Engineer: The target is mitochondrial glutaredoxin-2 from oysters (Ostreidae), possibly a single domain of it: MFRKNILSLKEFVMGLSSSRVPATLNHPQAKYVQQAVAQNCVVIFSKTTCPFCVQTKEIFRNLGVPYEAVELNNHPNGQDIQNYLGEVTKAKTVPRVFINGACIGGASDTKTLHKSGRLLELVSKCHNPQIEQVRS

The starting design is a 93-residue minibinder: SRLERQFRRHMRFFEEHLRELRRLERKARGDPLIYMIIKLLMKAIRKTMRQLRSLYRKLKRRGVKSFSDATIKDLDETHEDIREFIVMFRMLL

The predicted pose of the binder on its target:
Amino acid sequence: MFRKNILSLKEFVMGLSSSRVPATLNHPQAKYVQQAVAQNCVVIFSKTTCPFCVQTKEIFRNLGVPYEAVELNNHPNGQDIQNYLGEVTKAKTVPRVFINGACIGGASDTKTLHKSGRLLELVSKCHNPQIEQVRS
Amino acid sequence: SRLERQFRRHMRFFEEHLRELRRLERKARGDPLIYMIIKLLMKAIRKTMRQLRSLYRKLKRRGVKSFSDATIKDLDETHEDIREFIVMFRMLL
């Protein structure tokens, strides 16, 4: 009954051909990535062998900020996930960093935000249930 | 009453969705397609809120004490679909 109002829009959107919107909804890894970035304040799509990925993780570790790392070189669907990230974020490179569901960029973007104090501001706005439980 | 608490809870969720979509709308001004989809979703949410309010008033008048399980399931799935859009907008914007 109520759901039909939203499903009608979803069907309209799925029919669009010239946008990242259908790719975001249809890609086999779209649900996986969407769930990861919705369930975690900070998500780092990473490879265990990447020095820039290590540097990025250290920034969050030193701030005491929890993060979820998805290690694409060890993930059975790692290449598909990386291809999807390239489509929706305009870059395939690792690290690919999300805060509160939004891509903030890679290692240099994270470092710039950290130096300016903006990184902690972005983290403080998270709707992550784990963060909300700590604050209550 | 339980019916009133359920109604207010779901209305509060829809209001929260609209607040977040208004923030995303401002970010989307440079992307006409995403901007249009956000506005269509907000319109659909406001329609859904009107339909829920109408159902609430009908049930309250009849002395019904709660929404049916089927209605609550439909509402929960509605919120999930809206959250899917919001996550998508955050990733694209």

How does it sit?

Analyst: Its second and third helices grip the target's N-terminal stretch, including F2, I6, L9 and V13. The end of the third helix also reaches target L25, Q34 and F98. All structures and outcomes here are computed, not measured.

Engineer: The first candidate is L75Y/M88Q. Binder L75 touches target F2, and M88 touches target V21, T24 and L25. How does it bind compared with the start?

Analyst: More weakly, by prediction, with no reliable pose. Both edits bring polar groups to largely greasy contacts, so either could be responsible.

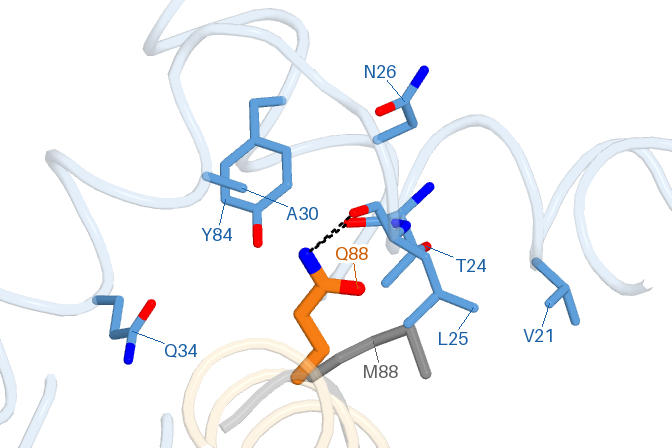
M88Q near target V21, T24 and L25, with the old side chain gray, the new one orange and the target blue. Only one of the repeated predictions is pictured each time, with dashes for its possible hydrogen bonds; the text goes by what most predictions agree on, which may be fewer bonds.

Engineer: Binder L92 rests on target R20 and hydrogen-bonds to it through its backbone. Is L92N expected to increase affinity?

Analyst: No change is expected. The asparagine hydrogen-bonds to target T24 and the backbone of L25, perhaps just making up for leaving R20.

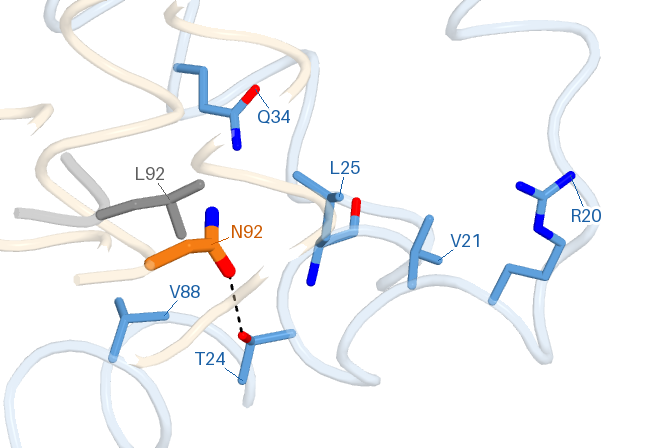
L92N with target R20, T24 and L25.

Engineer: Rank L92Q, which replaces that same leucine, against the start.

Analyst: Their predicted binding looks equivalent. Glutamine also reaches target T24, so this end seems to tolerate an amide.

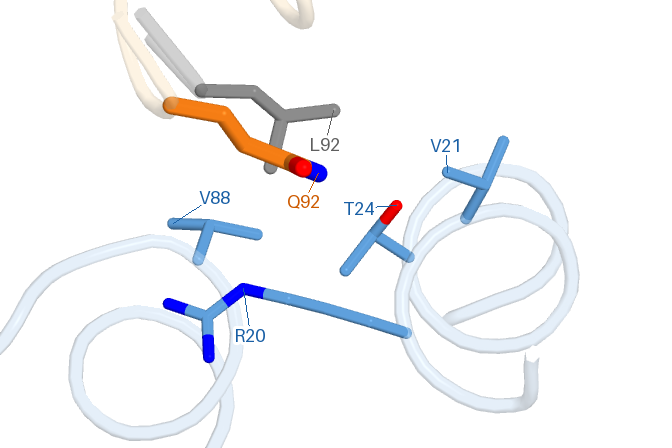
L92Q with target R20 and T24.

Engineer: Binder D74 hydrogen-bonds to the backbone of target M1, F2 and R3. What does D74W do?

Analyst: It impairs predicted binding and leaves the pose uncertain. Aspartate probably caps the start of the target's helix by accepting bonds from exposed backbone NH groups, which tryptophan cannot do.

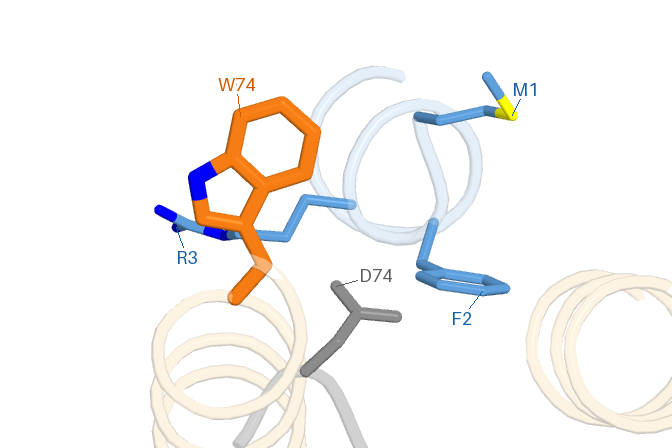
D74W with target M1, F2 and R3.

Engineer: Binder R23 has no lasting target contact, and L55 touches target F2. R23Y/L55Q: good idea or bad?

Analyst: Neither; modelled binding holds steady. The tyrosine finds no regular partner, while the glutamine still touches target F2.

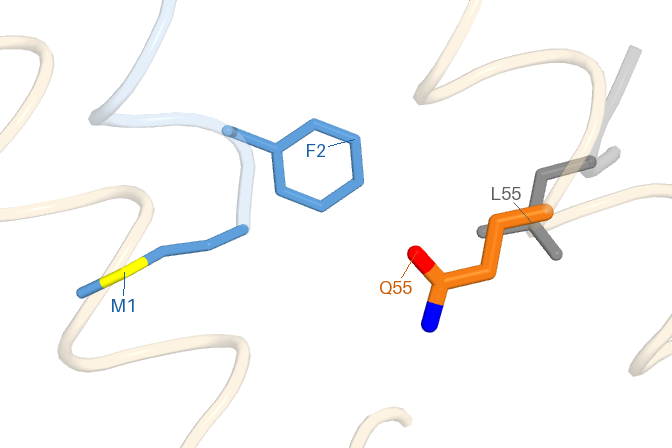
L55Q with target M1 and F2.

Engineer: How does L55T, at that same F2 contact, compare with the start?

Analyst: It is predicted to bind just as well. Threonine keeps the contact and binder T71 joins in, so leucine appears dispensable here.

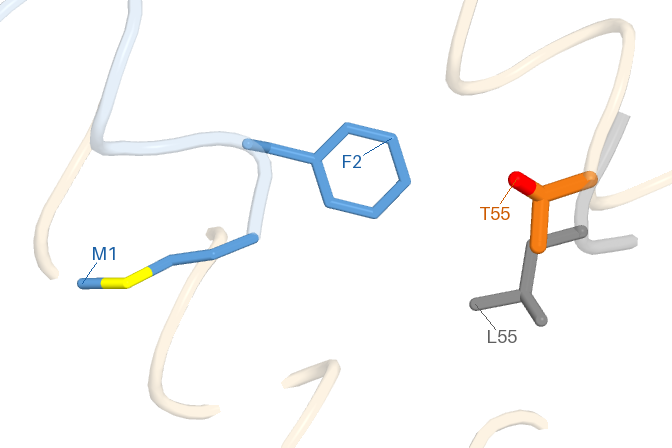
L55T with target M1 and F2.

Engineer: Binder Q51 touches target F2 and hydrogen-bonds to N5. Binder M91 lies against target Q34, V37, Y84 and F98. Should Q51F/M91Q raise affinity?

Analyst: No, a decrease is expected, and no dependable pose emerges. Losing the hydrogen bond or putting an amide in a hydrophobic pocket could each explain it.

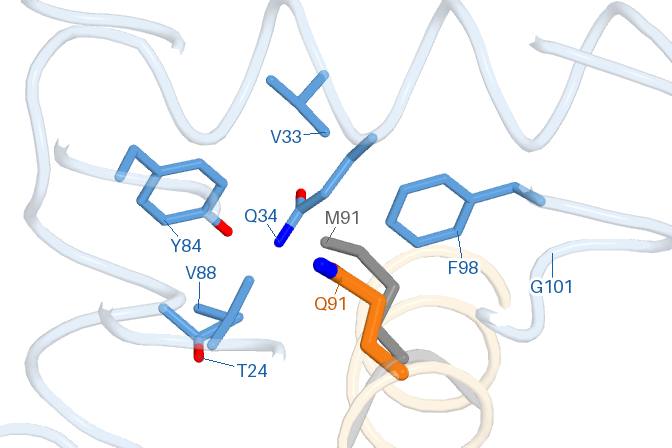
M91Q near target Q34, Y84 and F98, with the variant laid onto the earlier design's pose.

Engineer: Binder V87 touches target Q34. Which binds more strongly, V87L or the start?

Analyst: Neither, in the predictions. Leucine also reaches target A38, but binder M91 loses target V37, possibly an even trade.

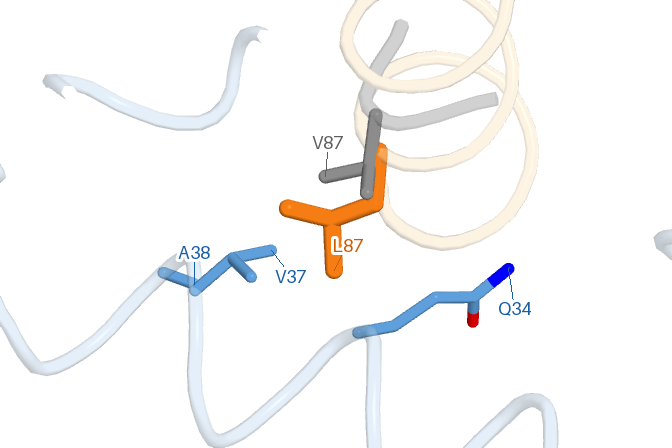
V87L with target Q34, V37 and A38.

Engineer: Binder E80 makes no consistent contact with the target. What does E80L do?

Analyst: It enhances predicted binding and becomes the best design so far. The leucine only grazes target A38 and Q39, which hardly explains the gain. Elsewhere, binder F13, R83 and V87 gain contacts with target H127, A38 and V37 respectively, so removing the charge may let this face settle closer.

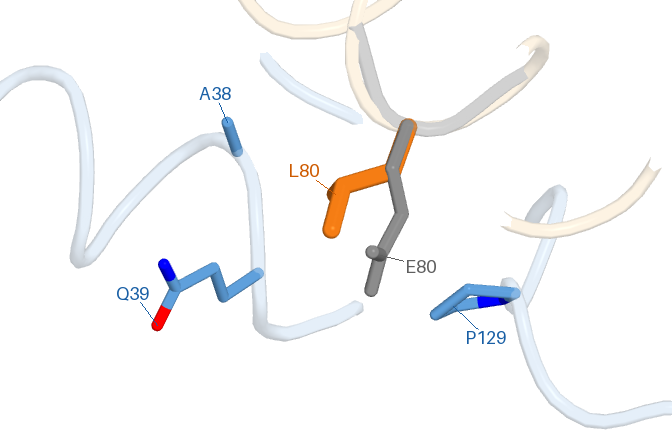
E80L near target A38 and Q39, with the old binder laid onto the new pose.

Engineer: Binder R83 now touches target A38 and hydrogen-bonds to N100. Is adding R83L a good idea?

Analyst: A bad one; computed binding drops. Leucine merely brushes target A38 and cannot supply the hydrogen bond, which is the likely cost.

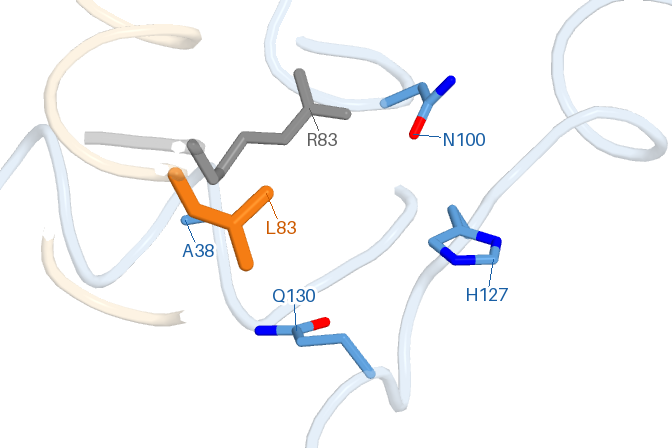
R83L with target A38 and N100.

Engineer: Binder L40 and L41 both touch target L9, and L41 also meets target I6. How does L40F/L41M compare with the E80L design?

Analyst: Predicted binding is about the same. Both keep their partners, suggesting this patch accepts other sizeable hydrophobic side chains.

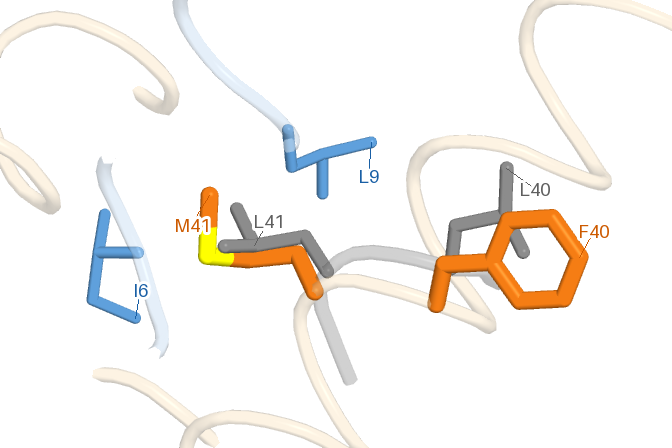
L40F/L41M with target I6 and L9.

Engineer: In the E80L design, binder L55 touches target F2, and L92 touches target P22 and L25. Is L55F/L92N expected to increase affinity?

Analyst: Yes, an increase is expected, and both edits join the best design so far. The phenylalanine meets target F2, possibly favoring ring-to-ring packing. The asparagine hydrogen-bonds to target T24 while keeping L25, and binder E16 gains a bond to target H127. L92N alone was neutral, but that was without E80L, so neither edit can take sole credit.

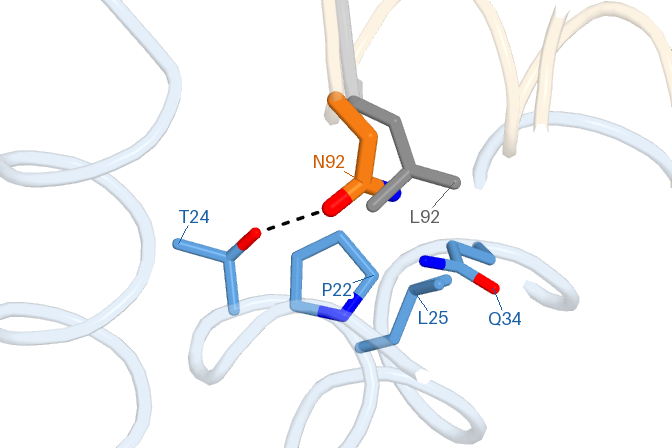
L92N with target P22, T24 and L25.

Engineer: In this design, binder R83 lies against target N128. Rank R83K against the best design so far.

Analyst: The variant is predicted to be stronger and is carried forward. Lysine touches target A38 and hydrogen-bonds to N100, a bond arginine made earlier but no longer shows. The shorter donor may fit this spot better.

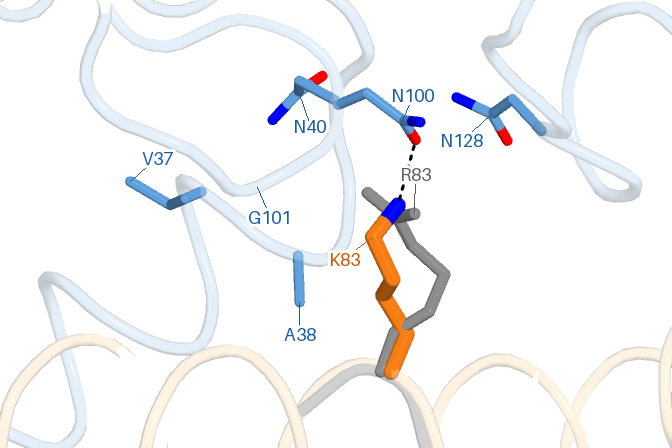
R83K with target A38, N100 and N128.

Engineer: Binder L80 skims target A38 and Q39. Binder D81 touches target I6 and forms salt bridges with R3 and K10. What does L80G/D81F do?

Analyst: It greatly impairs predicted binding, and the pose is unreliable. Phenylalanine cannot pair with those positive charges, and glycine may loosen the helix; their effects cannot be separated.

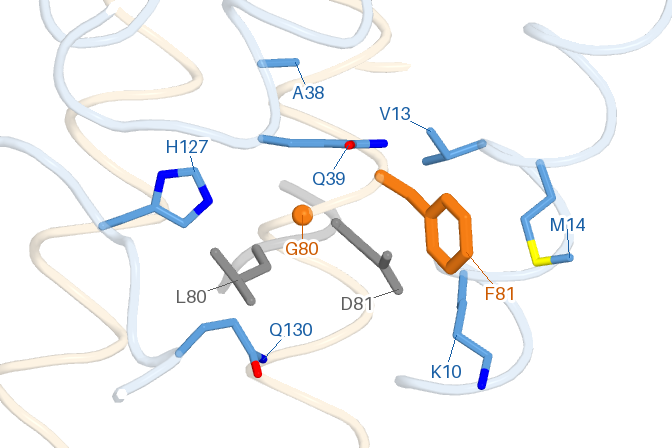
L80G/D81F with target K10, A38 and Q39.

Engineer: Binder I37 touches target V13, and D74 bonds to the backbone of target F2 and R3. I37Q/D74G: good or bad?

Analyst: Bad; predicted binding falls sharply, without a trustworthy pose. Glycine, like tryptophan, lacks the capping side chain, though a polar glutamine against target V13 may hurt too.

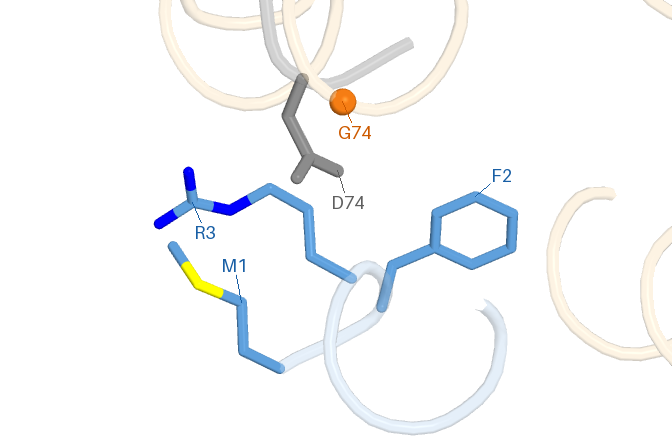
D74G with target M1, F2 and R3.

Engineer: Binder L40 touches target L9, and M88 touches target L25 and Q34. How does L40V/M88H compare with the best design so far?

Analyst: It is modelled to bind more weakly. Valine keeps target L9, while histidine keeps L25 but loses Q34. Both candidates with a polar residue at binder 88 fare worse, although each carries another edit that could be to blame.

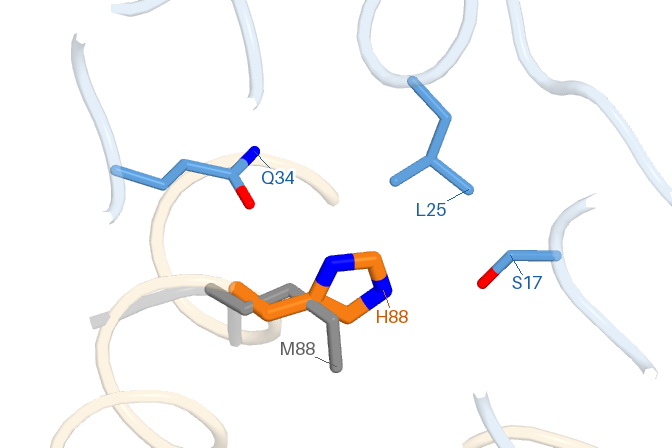
M88H with target L25 and Q34.

Engineer: Binder M91 now sits among target V33, V37, Y84, V88 and F98. Should M91L increase affinity?

Analyst: Yes, an increase is expected, and the edit is kept. Leucine retains only target V88 and F98, while binder D81 and E84 gain packing on target K10 and Q35. Its less flexible side chain may suit the pocket, but the contacts alone don't explain the gain.

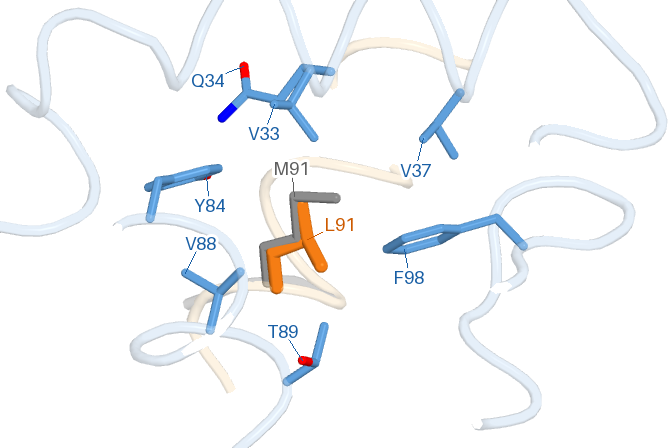
M91L with target V37, Y84, V88 and F98.

Engineer: Which design is best overall?

Analyst: The one carrying L55F/E80L/R83K/M91L/L92N. It is predicted to bind far better than the start, with a confidently modelled interface.

Its sequence is: SRLERQFRRHMRFFEEHLRELRRLERKARGDPLIYMIIKLLMKAIRKTMRQLRSFYRKLKRRGVKSFSDATIKDLDETHLDIKEFIVMFRLNL

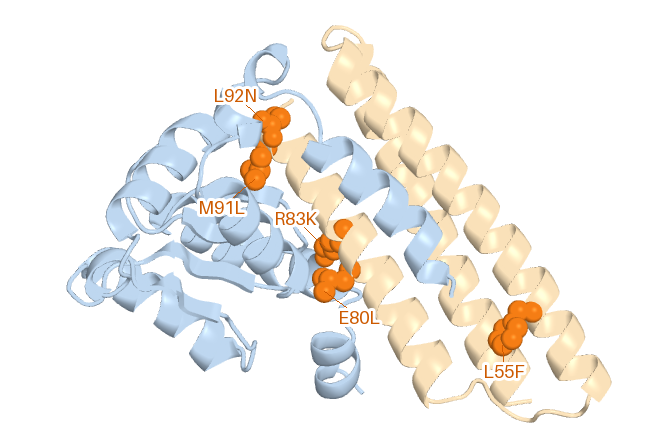
The final complex, with the target pale blue, the binder pale orange and the side chains changed from the start as orange spheres.

Engineer: So what does this target want from a binder?

Analyst: The predictions favor hydrophobic cover for its N-terminal helix: binder F55 and L75 on target F2, and binder I37, L40, L41 and F85 along target I6, L9 and V13. Polar partners complete that grip, with binder D74 capping the helix, Q51 bonding to target N5, and D81 pairing with target R3 and K10.

Further along the binder's third helix, they favor leucine over glutamate at 80, a donor such as lysine at 83 for target N100, and leucine at 91 against target V88 and F98. Methionine remains the best supported choice at 88, and asparagine at 92 can reach target T24. Binder positions 55, 87 and 92 tolerate some variation.

They argue against replacing binder D74 or putting leucine at 83. Less certainly, since the edits come in pairs, they discourage removing the charge at binder 81, placing glycine at 80, or introducing polar side chains at 37, 75, 88 and 91.